Binder mutations against a helix-turn-helix protein

The target is a sigma factor-like helix-turn-helix DNA-binding protein from Enterobacter agglomerans.

Target sequence: MMNPTELEALCKLFPELSPAQAANVILLSMGASQEEIAEIRHVSAASVKRSLHDARTKLNMTNLGSLRPAILLRVMSSMFTCISANKCQQNVD

Starting design, a 66-residue minibinder: LKKEIEERINFLEKKLWALVLRVMRAVRAGDKKEVKEASKELREASAKYLVALEQLKEVEKEEANQ

Backbone model:
Amino acid sequence: MMNPTELEALCKLFPELSPAQAANVILLSMGASQEEIAEIRHVSAASVKRSLHDARTKLNMTNLGSLRPAILLRVMSSMFTCISANKCQQNVD
Amino acid sequence: LKKEIEERINFLEKKLWALVLRVMRAVRAGDKKEVKEASKELREASAKYLVALEQLKEVEKEEANQ
Repeated sequence: MMNPTELEALCKLFPELSPAQAANVILLSMGASQEEIAEIRHVSAASVKRSLHDARTKLNMTNLGSLRPAILLRVMSSMFTCISANKCQQNVD
Repeated sequence: LKKEIEERINFLEKKLWALVLRVMRAVRAGDKKEVKEASKELREASAKYLVALEQLKEVEKEEANQ
């Protein structure tokens, strides 16, 4: 189960989005419905819908369905890059 | 066939998110063996995910041409 600190860290991977927008797209990509996101974040479903639409535009996605793979792929790519850069990996072994 | 591809995509997305969290937590814990192991599983599953996404695009393209 993802905790708020982990969600906040993932949101930093999307500096072009507002914190609310980033949280909404990450939760959507994890499989939450817009109504579930609204409940988790304590906001209206209409607000979530508008936020996701704005995020889609900022990310140049053609539709909301394209967000799920795009968000997940960026998260994974960023993790691989960060791990390679940060570990100075061969200094352990 | 499209339904099976979509089910596989949903399965892989859940698996990939679980692996993402596993790597994040291993990094925080300083468990370098776990980071290596979880990262390897993440890479392998992500490759399968990309294949499934391409398969869905091809099926949707064929449907649009009907």

Every structure and every statement about binding here comes from a computed prediction, not a measurement.

1. With the starting design as the current lead, what does p.Tyr49Pro do in the binder's second helix? Predicted binding is weaker, so the mutation is dropped. Tyr49 rests against target Pro69 and Leu72, whereas proline keeps no steady contact. Losing the ring probably uncovers this nonpolar patch, and proline, which lacks a backbone NH, may also strain the helix.

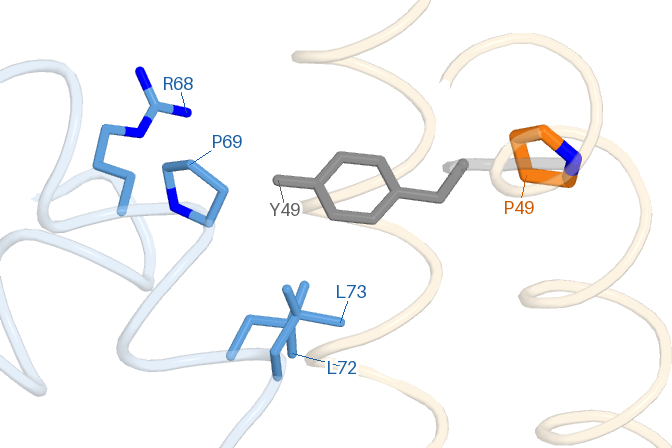
The site of p.Tyr49Pro near target Arg68, Pro69, Leu72 and Leu73, with the old side chain gray, the new one orange and target residues blue. Each close-up shows one of several predicted models, with close polar atoms joined by dashes; the description keeps to bonds found in a majority of the models.

2. How do p.Leu21Glu, p.Met24Tyr and p.Arg28Lys fare together in the first helix? Predicted affinity is much lower, and the set is discarded. In the current lead, Leu21 touches target Met2, Met24 lies against target Glu6, Leu10 and Met79, and Arg28 grazes target Thr5. The variant cannot be placed reliably, so its contacts are unknown. A carboxylate near target Glu6 or a rigid ring replacing flexible methionine could be responsible.

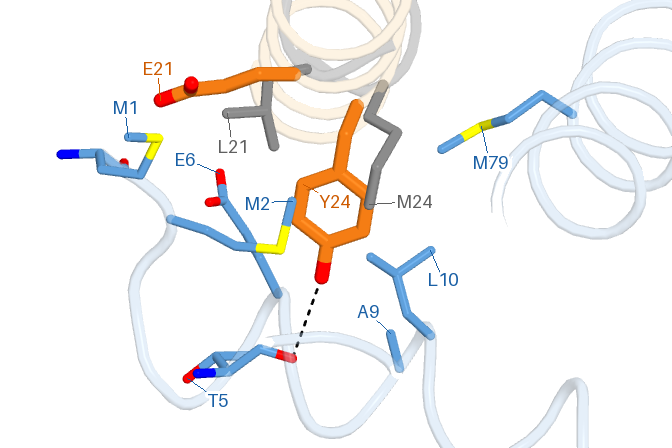
The sites of p.Met24Tyr and p.Leu21Glu, with target residues including Met2, Glu6, Leu10 and Met79.

3. What follows from combining p.Trp17Tyr and p.Leu21Glu in the first helix with p.Leu53Ile in the second? The combination is predicted to be strongly deleterious and is not kept. Binder Trp17 nestles among target Ile26, Ser29, Met30, Leu72 and Val75 and hydrogen-bonds to the Ser29 backbone, while binder Leu21 and Leu53 meet target Met2 and Pro69, respectively. No dependable binding arrangement emerges for the variant. Tyrosine may underfill the tryptophan's site, but Glu21, shared with trial 2, is also a suspect.

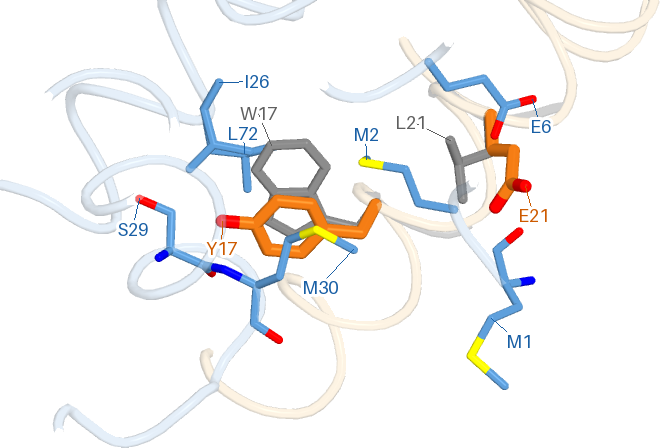
The mutations p.Trp17Tyr and p.Leu21Glu, with the variant laid onto the earlier design's pose, near target Met2, Glu6, Ile26, Ser29, Met30 and Leu72.

4. Does p.Lys32Tyr, in the second helix, alter predicted binding? It is predicted to be neutral, and lysine stays. Neither side chain makes a lasting contact with the target, so the ring apparently finds nothing to cover.

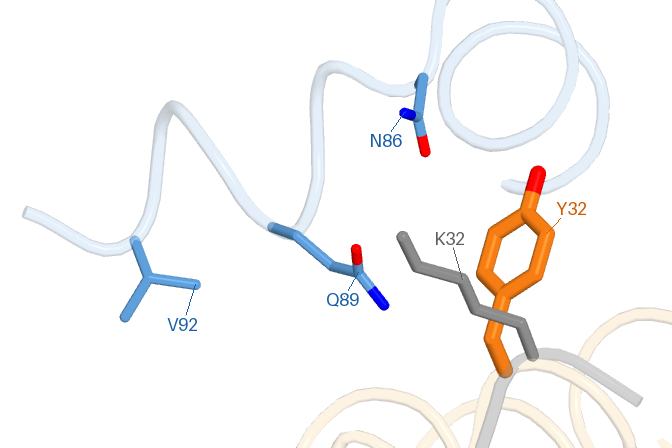
The site of p.Lys32Tyr with target Asn86, Gln89 and Val92.

5. What happens with p.Met24Leu alone? Predicted affinity is about the same, and methionine is retained. Leucine still meets target Glu6 but no longer reaches Leu10 or Met79, while binder Arg25 gains close contact with Glu6. Either that gain compensates or methionine's extra reach contributes little.

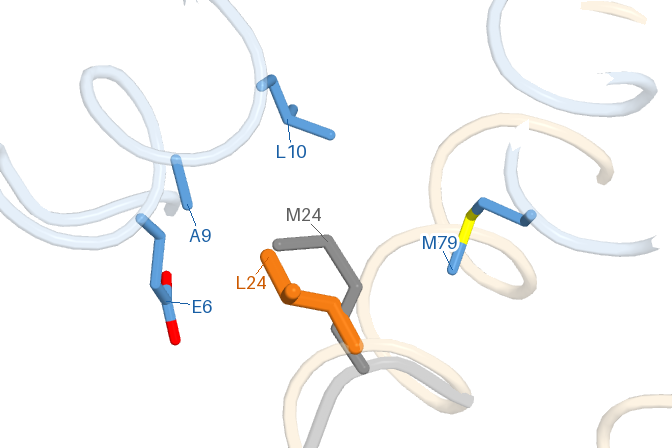
The site of p.Met24Leu with target Glu6, Ala9, Leu10 and Met79.

6. What is the effect of p.Leu21Phe and p.Val27Leu in the first helix with p.Ser39Gly in the second? Predicted binding is stronger, and this variant becomes the current lead. Where Leu21 touched only target Met2, phenylalanine also reaches Glu6, Leu10 and Met30. Leu27 meets target Asn86, whereas valine had no steady partner, and Gly39, like serine, only skims target Phe80 and Ile83. Binder Val23, Lys32 and Leu42 also gain contacts with target Ile83, Gln90 and Met79, respectively. A broad ring filling a largely nonpolar site is a plausible explanation, although no mutation is tested separately.

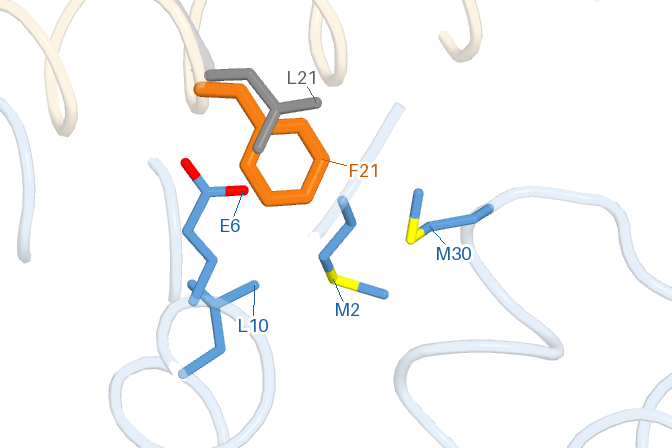
The site of p.Leu21Phe with target Met2, Glu6, Leu10 and Met30.

7. What does the charge reversal p.Lys61Glu do late in the second helix? Predicted binding is essentially unchanged, so it is not adopted. Neither residue engages the target, and the charge is presumably too distant to matter.

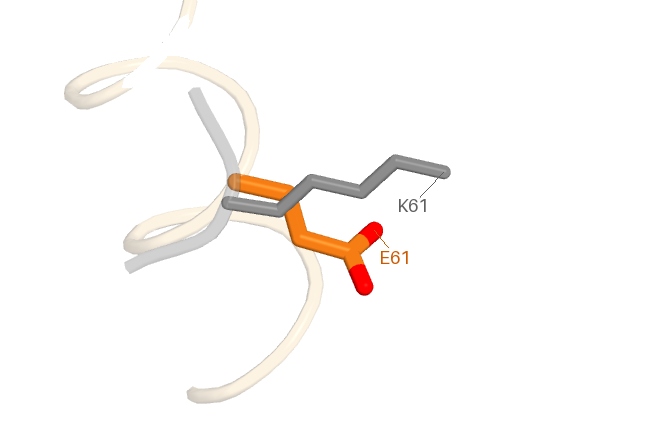
The site of p.Lys61Glu, with no target residue close enough to draw.

8. How does p.Leu50Val, also in the second helix, compare? This mutation is predicted to be neutral, and leucine remains. In the current lead, Leu50 only brushes target Leu73, and valine does likewise. So marginal a contact seems to tolerate a shorter side chain.

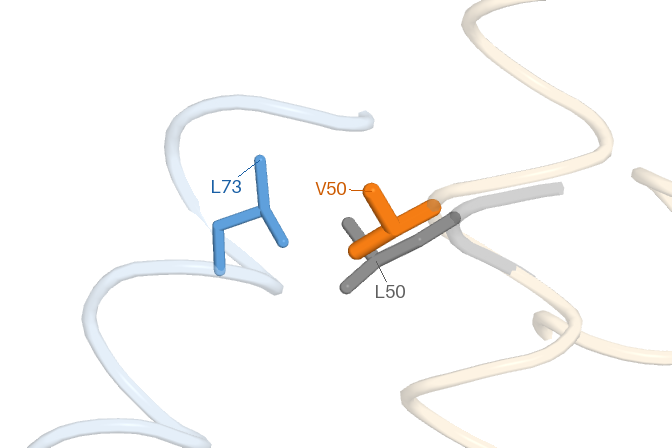
The site of p.Leu50Val beside target Leu73.

9. What comes of p.Arg25Asn, p.Tyr49Leu and p.Leu50Phe, spanning both helices? Predicted affinity is far lower, and the current lead stands. Binder Arg25 forms a salt bridge with target Glu6 and a hydrogen bond to the target Met1 backbone; asparagine offers only a hydrogen bond to Glu6. Binder Arg28 loses its own salt bridge to Glu6 as well. Leu49 gives up tyrosine's contact with target Pro69 and scarcely reaches Leu72, while Phe50 has no steady partner. Lost charge pairing and lost nonpolar cover may both contribute.

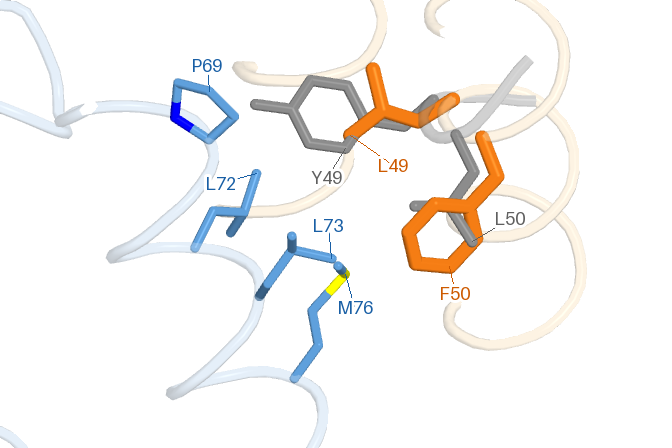
The sites of p.Tyr49Leu and p.Leu50Phe with target Pro69, Leu72, Leu73 and Met76.

10. Does p.Glu62Ala, near the end of the second helix, make a difference? Predicted affinity holds roughly level, and the mutation is set aside. Position 62 is clear of the target with either residue. The contact between binder Lys32 and target Gln90 disappears, which suggests that it is dispensable.

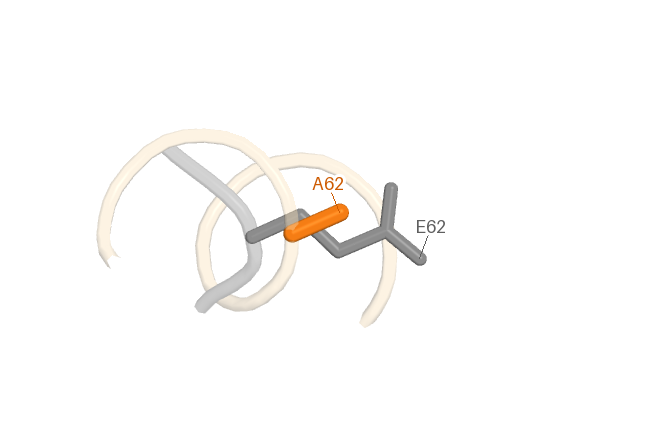
The site of p.Glu62Ala, with no target residue near enough to show.

11. What about p.Asn10Asp in the first helix? It is predicted to be neutral and is not carried forward. Aspartate could in principle pair with target Arg68, but like asparagine it makes only glancing contact. Opposite charges probably need closer placement to help.

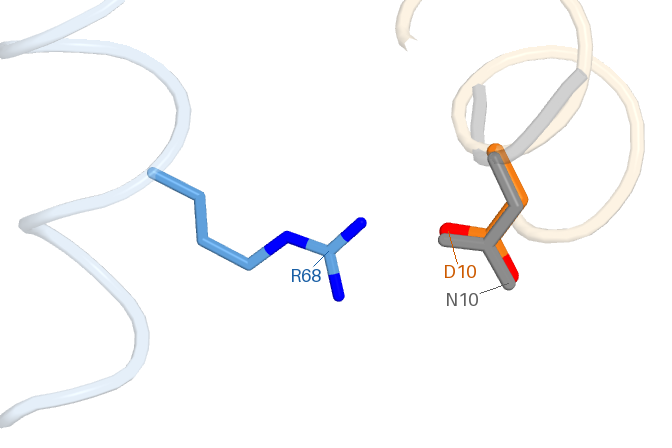
The site of p.Asn10Asp beside target Arg68.

12. How does the binder respond to p.Arg25Thr alone? Predicted binding is weaker, so arginine stays. Threonine hardly reaches target Glu6, and both the salt bridge and the hydrogen bond to the target Met1 backbone vanish. This single mutation suggests that arginine's length and positive charge matter, consistent with the asparagine variant in trial 9.

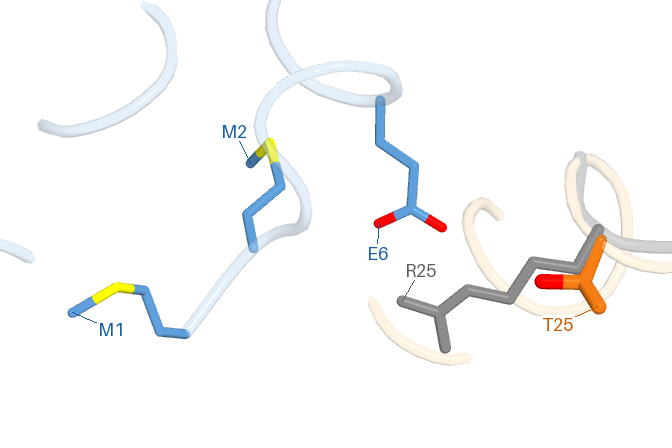
The site of p.Arg25Thr with target Met1, Met2 and Glu6.

13. What results from p.Glu13Met and p.Leu27Glu in the first helix plus p.Ser46Lys in the second? The set is predicted to be deleterious and is dropped. Met13 still lies against target Leu72 and touches Arg68, but cannot form glutamate's salt bridge with it. Glu27 loses target Asn86 and only grazes Cys82 and Ile83, while Lys46 adds target Phe80 to serine's contact with Met76. Binder Lys32, Val35 and Tyr49 lose target Gln90, Ile83 and Pro69, respectively. The missing salt bridge and new charges beside nonpolar residues are both plausible causes.

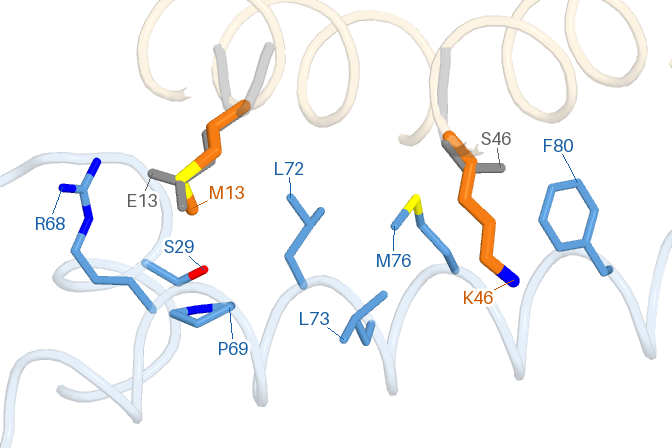
The sites of p.Glu13Met and p.Ser46Lys, with target residues including Arg68, Leu72, Met76 and Phe80.

14. How do p.Trp17Phe, p.Val20Ile and p.Leu42Ile fare, given that all three stay hydrophobic? Predicted affinity is much lower, and none is kept. The variant has no trustworthy modelled position on the target. In the current lead, Trp17 fills its site around target Met30 and Leu72, Val20 meets target Val75 and Met79, and Leu42, on the second helix, covers target Met76, Met79 and Phe80. Phenylalanine cannot donate tryptophan's hydrogen bond to target Ser29, and the isoleucines change bulk or branching. Exact shape seems to matter, though the effects cannot be separated.

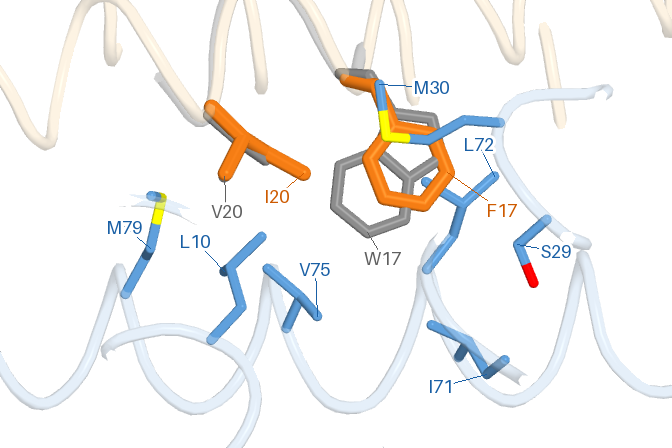
The sites of p.Trp17Phe and p.Val20Ile, with target residues including Ser29, Met30, Leu72, Val75 and Met79.

15. What do p.Leu16Val and p.Leu27Met in the first helix do alongside p.Leu42Tyr? Predicted binding is far weaker, leaving the current lead in place. Val16 keeps leucine's partners, target Leu72 and Met76, and Met27 trades target Asn86 for Cys82 and Ile83. Tyr42 adds target Ile83 and a hydrogen bond to the Met76 backbone. Binder Leu50 and Leu53 gain target Met76 and Leu73, but binder Val35, Ser46 and Tyr49 lose target Ile83, Met76 and Pro69, respectively. The contacts do not readily explain so large a drop; the bulky tyrosine may shift the second helix.

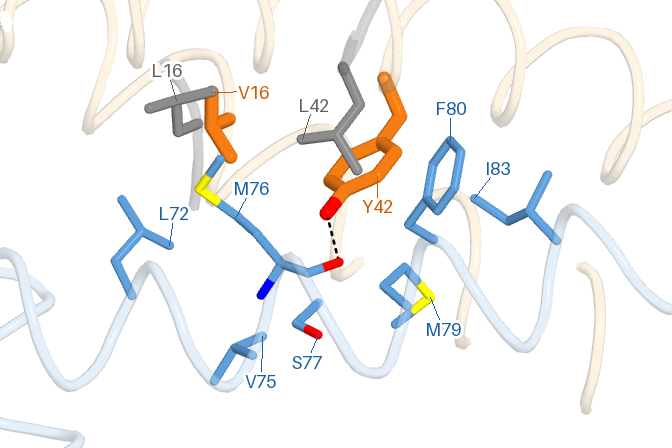
The sites of p.Leu42Tyr and p.Leu16Val, with target residues including Leu72, Met76, Met79, Phe80 and Ile83.

16. Where do p.Glu13Tyr, p.Arg25His and p.Gly39Asp take the design? Together they are predicted to be strongly deleterious, and they are discarded. Tyr13 hydrogen-bonds to the target backbone at Ser29 and Arg68 but gives up the Arg68 salt bridge. His25 loses arginine's hold on target Met1 and Glu6, and Asp39 sets a charge against nonpolar target Ile83. Binder Val23, Leu27 and Arg28 also lose target Ile83, Asn86 and Glu6, respectively. The new hydrogen bonds apparently cannot offset these changes.

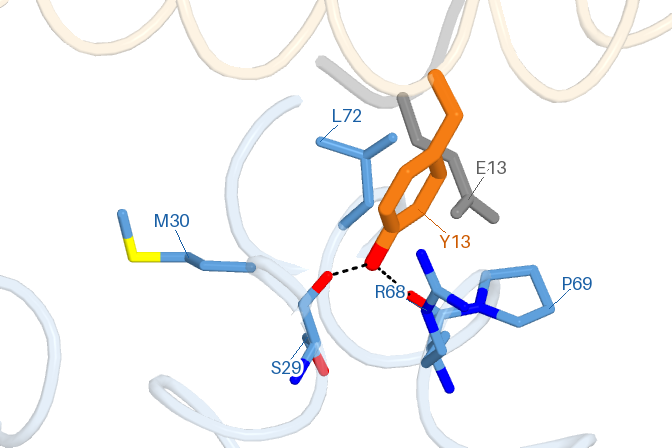
The site of p.Glu13Tyr with target Ser29, Met30, Arg68, Pro69 and Leu72.

17. What does p.Arg43Trp do in the second helix? Predicted affinity is about equal, so arginine remains. Both side chains lean on target Phe80, and the larger ring finds no additional partner. An aromatic pairing seems to offer no advantage here.

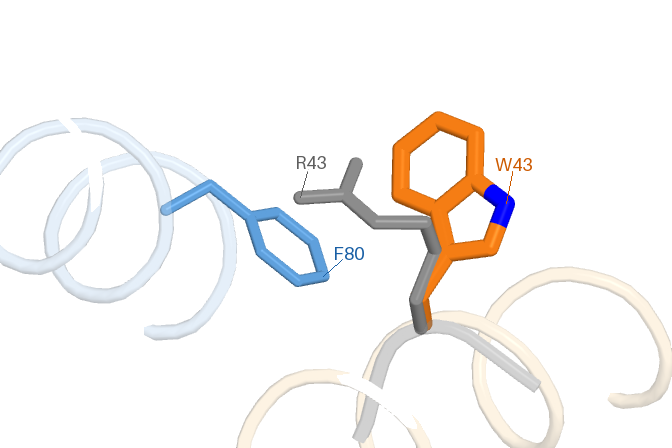
The site of p.Arg43Trp beside target Phe80.

18. What is the effect of p.Leu1Gly, in the loop at the binder's N-terminus? It is predicted to be beneficial, and the variant becomes the current lead. Neither leucine nor glycine makes steady contact with the target, so the contacts do not explain the gain.

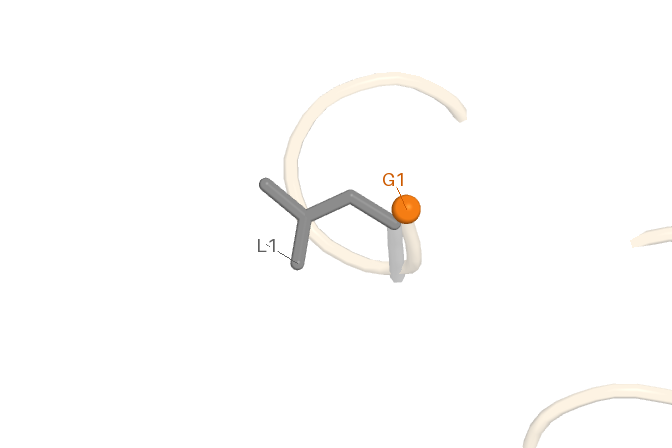
The site of p.Leu1Gly, with no target residue within drawing distance.

19. How does p.Arg43Lys compare? Predicted binding is much the same, and arginine is retained. Lysine also lies against target Phe80. Taken with trial 17, this suggests that various long or large side chains can supply that contact.

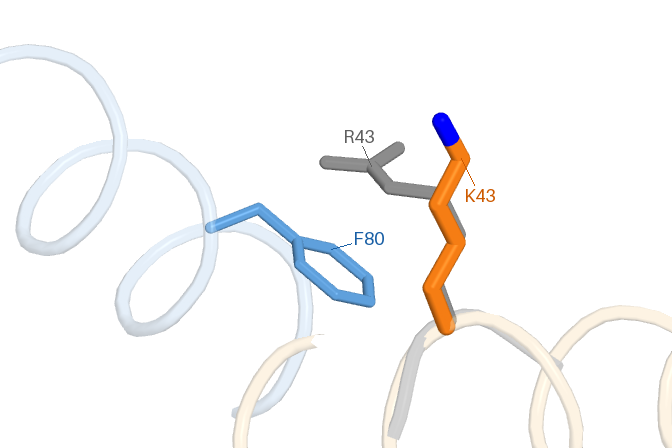
The site of p.Arg43Lys beside target Phe80.

The best design overall comes from trial 18 and carries p.Leu1Gly, p.Leu21Phe, p.Val27Leu and p.Ser39Gly. Its predicted binding is far stronger than the starting design's, and its interface is modelled with confidence.

Final sequence: GKKEIEERINFLEKKLWALVFRVMRALRAGDKKEVKEAGKELREASAKYLVALEQLKEVEKEEANQ

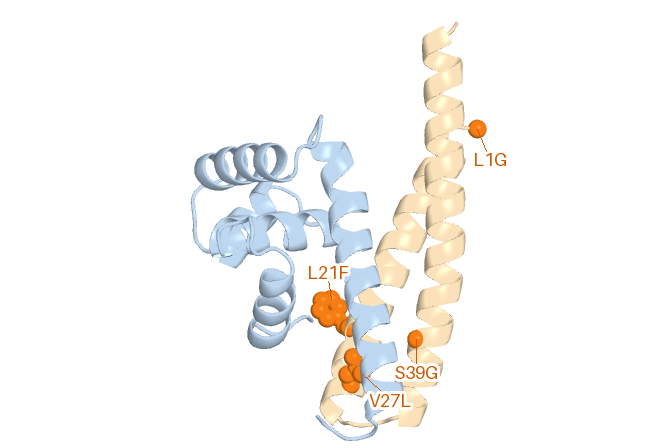
The whole final complex, with the target pale blue, the binder pale orange and side chains that differ from the start as orange spheres.

For this target, the predictions favor a closely fitted nonpolar core. Binder Trp17 fills the site around target Met30 and Leu72 and hydrogen-bonds to the Ser29 backbone, while aliphatic Leu16, Val20 and Leu42 cover the target helix from Leu72 to Phe80. The favored combination also places Phe21 by target Met2, Leu10 and Met30, Leu27 by target Asn86, and a small residue at binder position 39. Support for these choices comes from contacts and grouped mutations. Single mutations support keeping binder Arg25 against target Glu6, and Tyr49 over target Pro69 and Leu72. Binder Glu13, paired with target Arg68, also looks worth keeping, and Gly1 is favored for reasons that remain unclear.

Binder positions 10, 24, 32, 43, 50, 61 and 62 tolerate the single substitutions tried. The predictions disfavor proline at 49 and a short, uncharged residue at 25. Less certainly, they argue against smaller rings at 17, acidic residues at 21, 27 or 39, and extra bulk or altered branching at 42.